# A nanobody against a bacterial protein-glutamate methylesterase

This site on a bacterial protein-glutamate methylesterase poses a mixed chemical problem: a binder must cover hydrophobic helical side chains while accommodating neighbouring loops with exposed backbone and charge. All structures and binding effects here are predicted by computer, not measured.

Target sequence: MGEVLEKIGAATLRRLPVLIVQHMPPIFTAVFAEHMGSRVGLPSGEGKADEPLQPGRIYVAPGGRHMGLVAGPGREPVIRLDDGPPVNFCRPAVDVLFKDAAAIFGSATVSVILTGMGSDGTHGARALVDAGGPVLAQDEATSTVWGMPGSVAKAGLAQAVLPLPEIGPALRSLITGQPA

Starting nanobody: DVQLVESGGGLVQAGGSLRLSCAASGFTFSSAYMYWGRQAPGKGREWVSGIDLRGGLAAYASSVKGRFTISRDNAKNTLYLQMNNLKPEDTALYYCVKDDGSDYYDADPNSPFYYWGQGTQVTVSS

A model of the two together, with the target as the first chain:
């Protein structure tokens, strides 16, 4: 995760909010957010209910809760936190975030599925692709577990399947409209 | 058969130190997040610390941060907790914990997705 964000670069990431679901034990999510922010040089934290999205800020789904998005009172996108049941045996789940992101941002999203077990993120990736948002997936050779990115790739939903070192530059190119 | 065997507990005066160990077997240790939990008398289970697969990321309950250090030795399948500047409030049964390898992570320490050892008693006298 951190390598990808570093290769995109803080200057590019300041153009948009960064939303992260990491399948990890709840004790870790606050320190993970802090670590990602320090590594990239951007403000970062666990998402808070009704918090408006700001460009150049990293939002990590808090452990034990689902993080999604909803239109706030002024129609601005805000964080939604949900204590509902696990999705794909996960809480937080990628599918919850990705489905809301597709509904709120449509083709303005840029998304990636990195190494992970299971198939969480495939339904959400379908929603993103249907809305015109590009989805990238990590390749098998660089994945510790090629479950989640493999599921997305095998469903034909990934615009590109890339080794980990190439994902950051590819995302930067998609965000800026410039060649990698 | 997953086995988590804690050791290193005992009676110690306030301000003292102990080092807990957990010998793990029956699973691929280097592929598991590992944790320490504790249960004080008359209280529920609580999380103390956690460590990722390679030891690059560690998290601590606020009550122990700066005093306790979690570490792992993947070559020896052993989890450690160095406890410094112990306080009477640290008196508890300390457990080595692993998740079941699913992507389901719950804040509730009583969730069935966590495997708890038998525990080692730490008693801190004032």
């Amino acid at each position: 995760m951190g390598e990808v964000l570093e290769k995109i670069g803080a200057a590019t990431l300041r153009r948009l909010p960064v939303l992260i679901v990491q399948h990890m034990p709840p004790i870790f999510t606050a320190v993970f957010a802090e670590h990602m922010g320090s590594r990239v040089g951007l403000p970062s934290g666990e998402g808070k209910a009704d918090e408006p999205l700001q460009p150049g800020r990293i939002y990590v789904a808090p452990g034990g809760r689902h993080m999604g998005l909803v239109a706030g009172p002024g129609r601005e996108p805000v964080i939604r936190l949900d204590d509902g049941p696990p999705v794909n045996f996960c809480r937080p789940a990628v599918d919850v975030l990705f489905k809301d992101a597709a509904a709120i941002f449509g083709s303005a999203t840029v998304s990636v599925i990195l190494t992970g077990m299971g198939s969480d993120g495939t339904h959400g990736a379908r929603a993103l692709v249907d809305a015109g948002g590009p989805v990238l997936a990590q390749d098998e050779a660089t994945s510790t577990v090629w479950g989640m990115p493999g599921s997305v790739a095998k469903a034909g939903l990934a615009q590109a399947v890339l080794p980990l070192p190439e994902i950051g530059p590819a995302l930067r190119s998609l965000i800026t409209g410039q060649p990698a | 058969d997953v086995q988590l065997v804690e050791s290193g507990g005992g009676l110690v005066q306030a301000g003292g130190s102990l080092r807990l160990s957990c010998a793990a077997s029956g699973f691929t240790f280097s592929s598991a997040y590992m944790y320490w939990g504790r249960q004080a008398p008359g209280k529920g289970r609580e999380w103390v610390s956690g460590i990722d697969l390679r030891g690059g990321l560690a998290a601590y309950a606020s009550s122990v941060k700066g005093r306790f250090t979690i570490s792992r030795d993947n070559a020896k399948n052993t989890l450690y907790l160095q406890m410094n500047n112990l306080k009477p409030e640290d008196t508890a049964l300390y457990y080595c914990v692993k998740d079941d390898g699913s992507d389901y992570y719950d804040a509730d320490p009583n969730s069935p997705f966590y495997y708890w050892g038998q525990g080692t008693q730490v008693t801190v006298s004032s």

Numbering is sequential along each chain, not by an antibody scheme. Every mutation is in the nanobody, and each mutant is compared with the parent, the best design so far.

At the start, the nanobody's CDR1 and CDR2 meet the target around Pro25, Ile27 and Phe28, while CDR3 lies against target His23 to Pro26 and the loop from Pro86 to Arg91.

## Y105G

Tyr105 in CDR3 rests against target His23, Met24 and Pro25. With glycine there, computed binding is essentially unchanged. Gly105 only grazes the target, and the nanobody shifts: its Asp103 loses a hydrogen bond to target His23, while its Trp47 gains target Pro25 and Ile27 and its Phe113 gains Met117. The new packing may offset the missing ring. The parent stays.

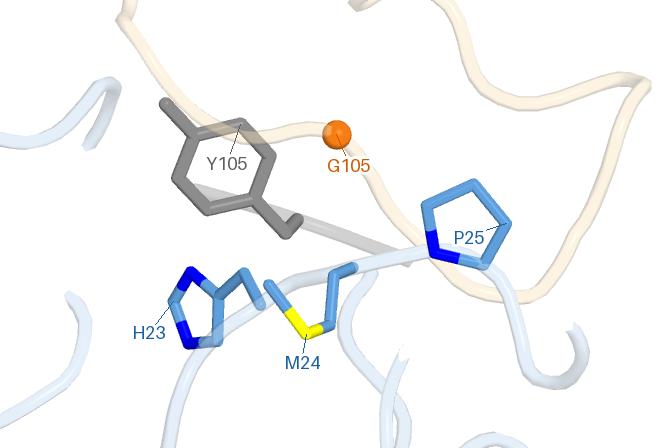
Y105G by target His23, Met24 and Pro25, with the old side chain in gray, the new residue in orange and the target in blue. Throughout, dashed lines are the polar contacts of just the one model drawn; the text follows the consensus of the predictions, so the two can differ.

## Y104H

Tyr104 in CDR3 contacts target Pro86, Phe89 and Cys90, pairs with the Phe89 backbone and hydrogen-bonds to Arg91. The mutant ranks level with the parent and is not kept. His104 retains only the Pro86 contact, which suggests that tyrosine's extra interactions bring little net benefit.

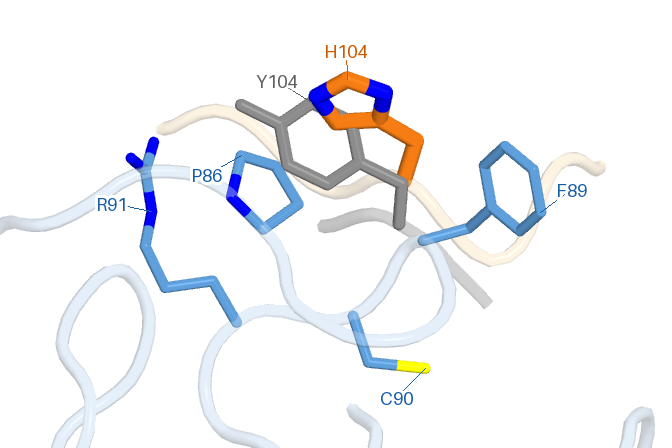
Y104H beside target Pro86, Phe89, Cys90 and Arg91.

## Y105M

Methionine replaces the Tyr105 ring that covers target His23, Met24 and Pro25. Computed binding goes down, and no reliable pose emerges. A flexible chain may fit this surface poorly, but since glycine is tolerated, losing the ring cannot be the whole explanation.

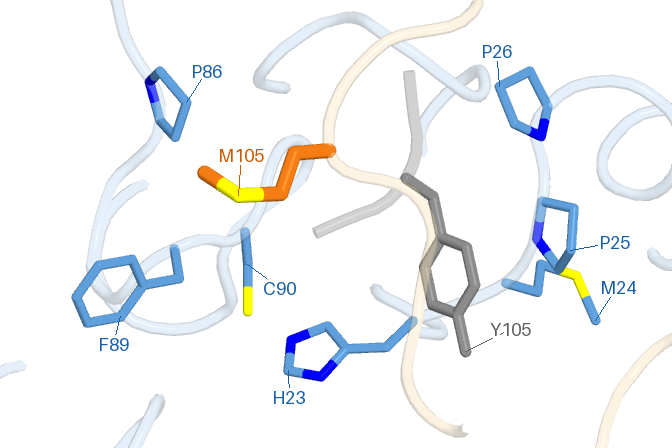
Y105M overlaid near target His23, Met24 and Pro25.

## Y33N

Tyr33 in CDR1 lies on target Pro25 and Phe28. The asparagine mutant ranks lower, with its placement uncertain. A short polar amide is probably a poor substitute for an aromatic face against two nonpolar rings.

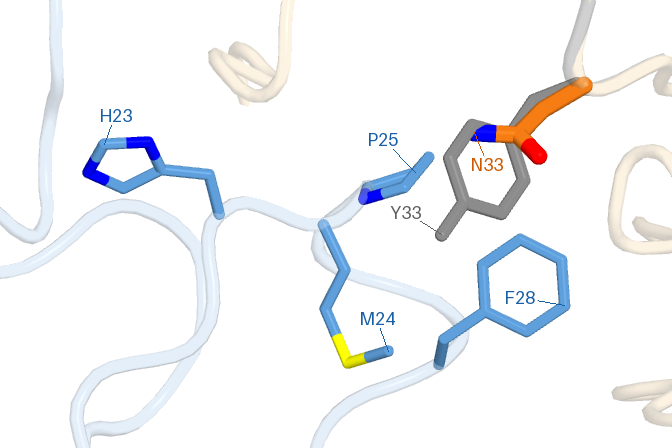
Y33N overlaid near target Pro25 and Phe28.

## A107V

Ala107 in CDR3 touches target Pro26. Valine sends computed binding up, and this mutant becomes the parent. The partner is still Pro26, so the two added methyl groups may simply cover the proline more fully.

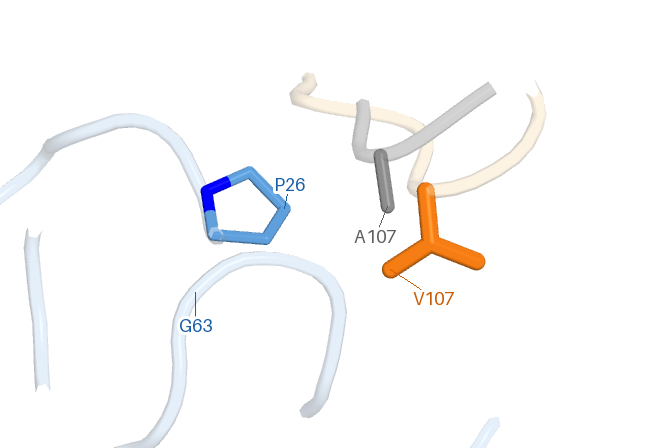
A107V beside target Pro26 and Gly63.

## I51K/D103E/V107I

Ile51 in CDR2 grazes target Phe28, and Val107 sits on Pro26. Asp103 in CDR3 contacts target His23 and Cys90, hydrogen-bonding to His23 and the Arg91 backbone. Together the mutations rank lower.

The nanobody docks differently: Glu103 bonds to the target's Gly2 backbone and forms a salt bridge with Arg39, Ile107 meets Met24, and Lys51 has no lasting partner. The new salt bridge apparently cannot make up for leaving the earlier pose, though no single mutation can be blamed.

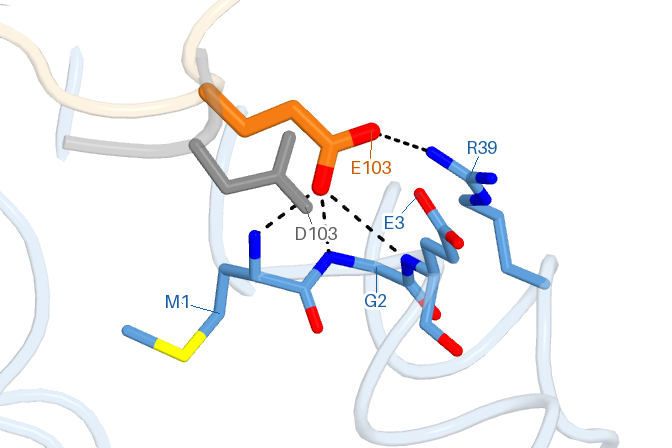
D103E near target Gly2 and Arg39.

## Y35I/D103S/Y104S

Tyr35 in CDR1 contacts target Pro25 and Ile27. Asp103 sits at target His23 and Cys90, and Tyr104 at Pro86, with both hydrogen-bonding to the Phe89 to Arg91 stretch. Computed binding rises, and all three mutations are carried forward.

Ile35 keeps Pro25, while the nanobody's Trp47 picks up Ile27. Ser103 still touches His23 and Cys90 and pairs with the backbones of Phe89 and Arg91. Ser104 keeps Pro86 and its Phe89 pairing, adding a side-chain bond to that backbone. The nanobody's Tyr105 gains backbone hydrogen bonds to Arg91. Small side chains plausibly let the two loops lie closer, although the credit belongs to the set.

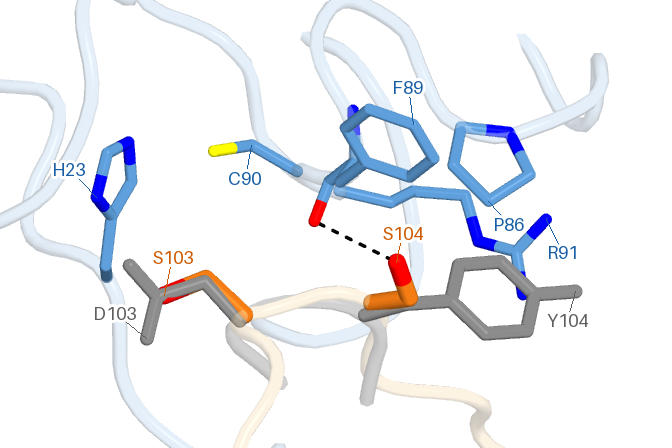
D103S and Y104S beside target His23, Pro86, Phe89, Cys90 and Arg91.

## G50P/D52S/Y105E

In CDR2, Gly50 skims target Ile27 and Phe28, and Asp52 skims Phe28. Tyr105 covers target His23 to Pro25 and bonds to Arg91. This mutant ranks far lower and has no trustworthy pose. Proline may distort the nanobody's strand, and glutamate brings charge to a largely nonpolar contact, but their effects cannot be separated.

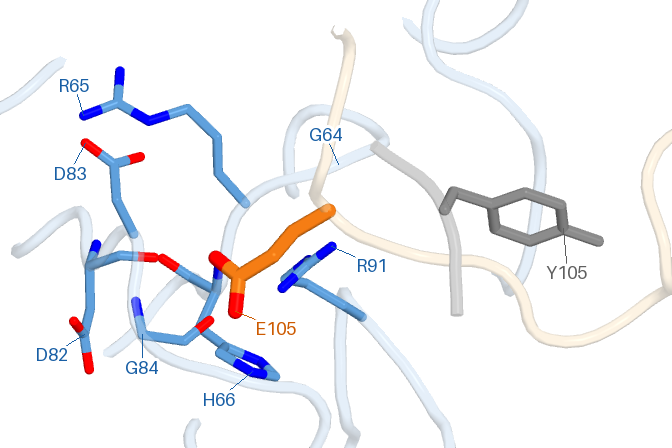
Y105E overlaid near target Gly64, Arg65 and Arg91.

## S30G/S102Y/S103G

Ser30 in CDR1 has no regular target contact, Ser102 in CDR3 brushes target Phe89, and Ser103 pairs with the Phe89 and Arg91 backbones. Computed binding falls.

Gly30 remains unengaged, Tyr102 reaches target Met117 and the nanobody's Phe113 meets Pro86. However, Gly103 loses the backbone pairing, Ser104 leaves Pro86, Trp47 leaves Ile27 and Tyr105 loses a bond to Arg91. A more flexible CDR3 may hold the target loop less well.

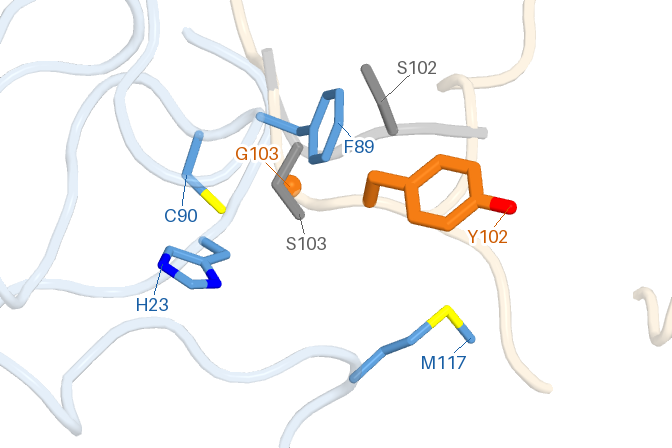
S103G and S102Y near target His23, Phe89, Cys90 and Met117.

## A59I

Ala59 in CDR2 sits against target Ile27 and Phe28. Isoleucine ranks lower, despite keeping both contacts and adding Val31. The nanobody's Ile35 moves from target Pro25 to Ile27, and Ser104 and Tyr105 each lose a hydrogen bond to the target backbone. Extra bulk at the helix seems to nudge the rest of the interface out of position.

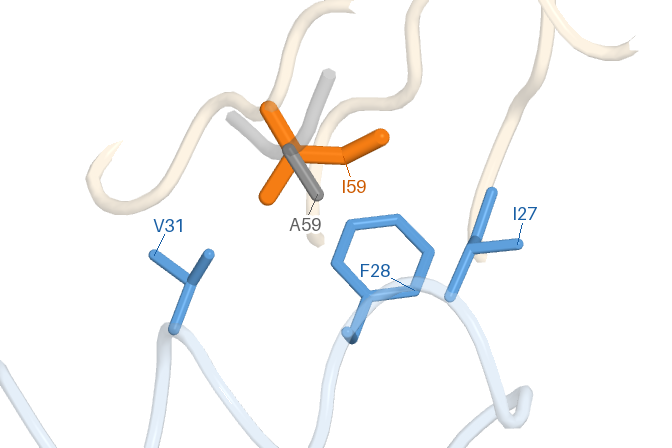
A59I beside target Ile27, Phe28 and Val31.

## Y33F/S103Y/N110D

Tyr33 now covers target Met24, Pro25 and Phe28, Ser103 pairs with the target loop, and Asn110 in CDR3 has no stable partner. Computed binding drops sharply.

Phe33 preserves its contacts and Asp110 stays unengaged. Tyr103 touches target His23 and Met117 but gives up Cys90 and the backbone pairing, and Tyr105 loses a bond to Arg91. The contacts point to position 103, though this mutant does not isolate it.

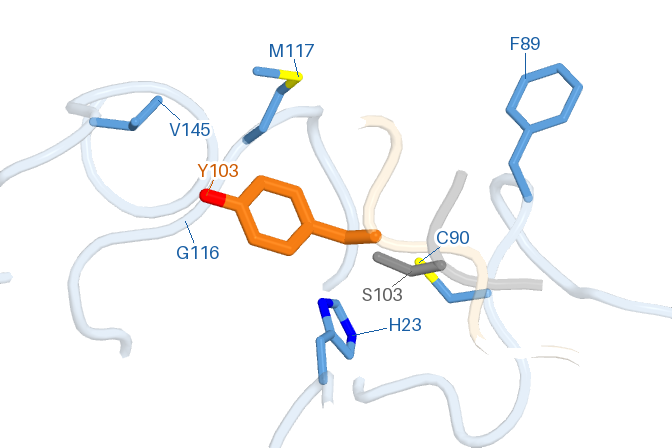
S103Y near target His23, Phe89, Cys90 and Met117.

## G50W

Gly50 lies just within reach of target Ile27 and Phe28. With tryptophan, the design ranks much lower. Trp50 takes over target Met24, Pro25 and Phe28, all of which the nanobody's Tyr33 loses. The pose shifts, bringing its Leu53 to target Thr144. The indole appears to compete for surface that is already covered.

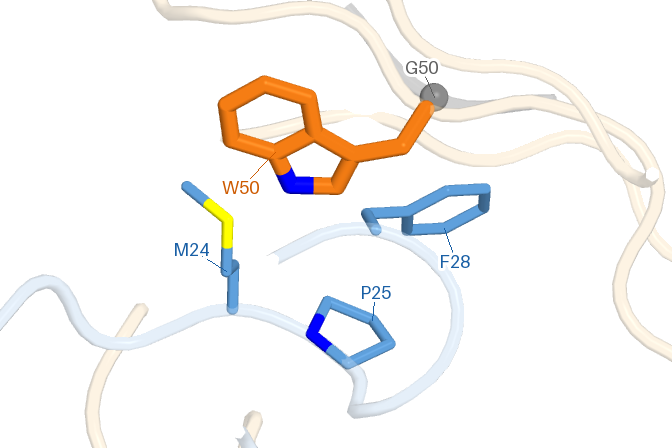
G50W beside target Met24, Pro25 and Phe28.

## I51V/S103Y/D106Y

Ile51 brushes target Phe28, Ser103 lies along the target loop, and Asp106 in CDR3 forms a salt bridge with target Arg91. Computed binding goes down steeply.

Val51 still brushes Phe28, Tyr103 holds only Met117, and Tyr106 lies on Pro86 and Arg91 with no charge to offer. Tyr105 again loses a bond to Arg91. Giving up both the salt bridge and the backbone pairing is the likely cost.

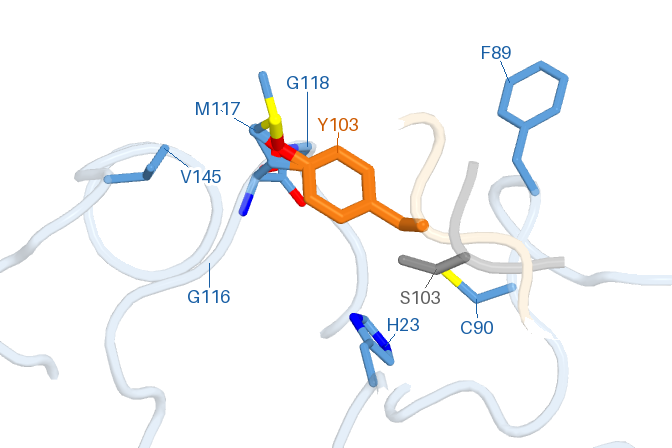
S103Y near target His23, Cys90 and Met117.

## G50F

Phenylalanine replaces Gly50 at the edge of target Ile27 and Phe28. The mutant ranks far below the parent and cannot be placed reliably. Taken with the tryptophan result, this suggests there is no room for a ring here.

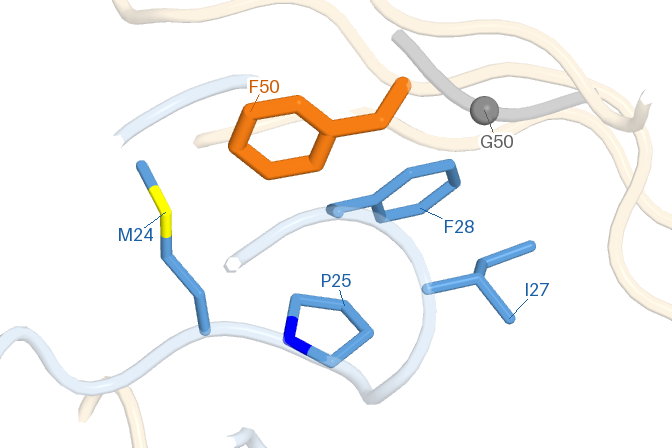
G50F near target Met24, Pro25, Ile27 and Phe28.

## Y33H/D52E/Y105W

Tyr33 and Tyr105 together cover target His23 to Pro25 and Phe28, which Asp52 also grazes. Computed binding suffers a large fall, and the pose is unresolved. A more polar ring at 33 and a bulkier one at 105 may disturb both sides of Pro25, but the individual effects are unknown.

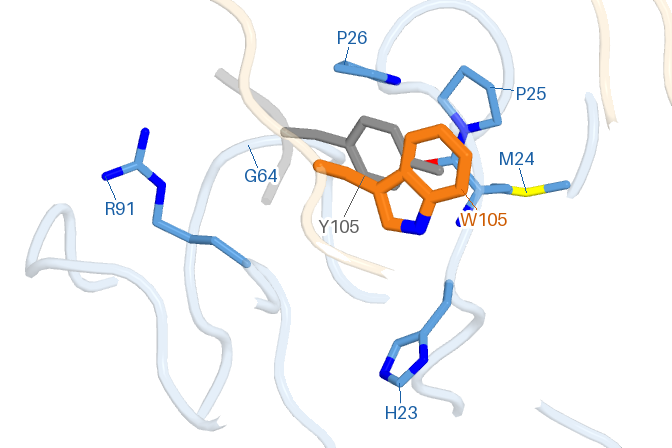
Y105W near target His23, Met24, Pro25 and Arg91.

## S103Y/S104E/Y114N

Ser103 and Ser104 hydrogen-bond to the target loop, while Tyr114 in CDR3 lightly touches target Pro26. The combination ranks lower.

Tyr103 merely grazes Phe89, and Asn114 has no steady partner. Glu104 keeps Pro86 and the Phe89 pairing but lacks serine's side-chain bond. Tyr105 loses its bonds to Arg91, and Ile35 trades Pro25 for Ile27. Larger side chains probably pry the loops apart.

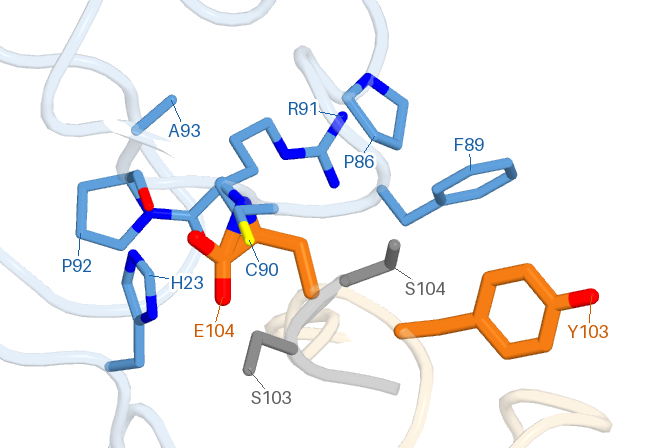
S103Y and S104E near target Pro86, Phe89, Cys90 and Arg91.

## F113M

Phe113 in CDR3 makes only glancing contact with target Pro86 and Arg91. The methionine mutant ranks higher and is kept. Met113 has no consistent target contact, and Tyr105 loses its pairing with the Arg91 backbone, so the contacts do not explain the gain.

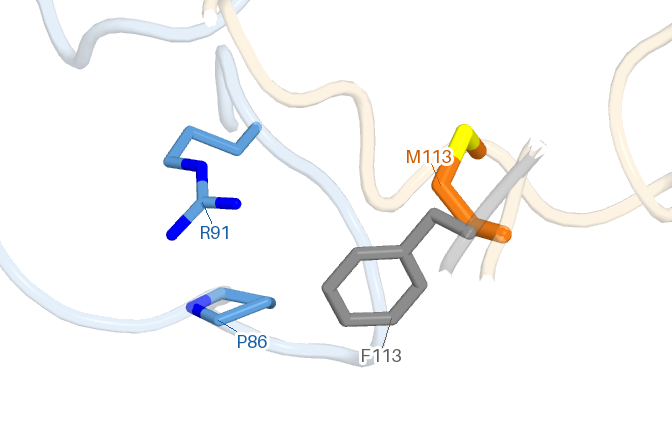
F113M near target Pro86 and Arg91.

## The resulting design

The best design carries Y35I/D103S/Y104S/A107V/F113M. It ranks far higher than the start, and its interface is predicted with confidence.

Final nanobody: DVQLVESGGGLVQAGGSLRLSCAASGFTFSSAYMIWGRQAPGKGREWVSGIDLRGGLAAYASSVKGRFTISRDNAKNTLYLQMNNLKPEDTALYYCVKDDGSSSYDVDPNSPMYYWGQGTQVTVSS

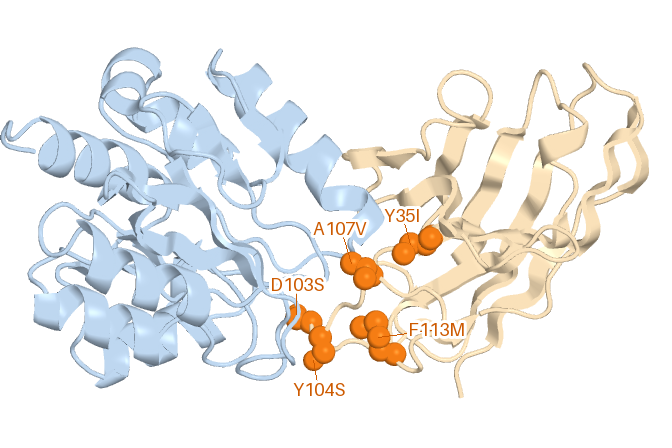
The final complex, with the target pale blue, the nanobody pale orange and the changed side chains as orange spheres.

## What this target wants

On the hydrophobic patch, the predictions favor nonpolar cover without crowding. The nanobody's Tyr33 lies across target Met24, Pro25 and Phe28, and an aromatic ring seems to suit that spot. Ile35, Trp47 and Ala59 gather around target Ile27, and Leu57 covers Val31 and Phe32. Position 50 is best left as glycine and 59 as alanine.

Along the target's Phe89 to Arg91 loop, they favor backbone hydrogen bonding, with small serines at 103 and 104, and Asp106 facing Arg91. Tyr105 covers target His23 to Pro25, although glycine is tolerated in the starting design through a shifted pose. Valine is preferred to alanine at 107, where it finally rests on target Gly64, and methionine to phenylalanine at 113, for unclear reasons.

The changes to avoid are rings at 50, extra bulk at 59, asparagine at 33, methionine at 105 and probably tyrosine at 103, which appears only in combinations. Added contact is not predicted to help when it displaces Tyr33 or breaks the pairing between CDR3 and the target loop.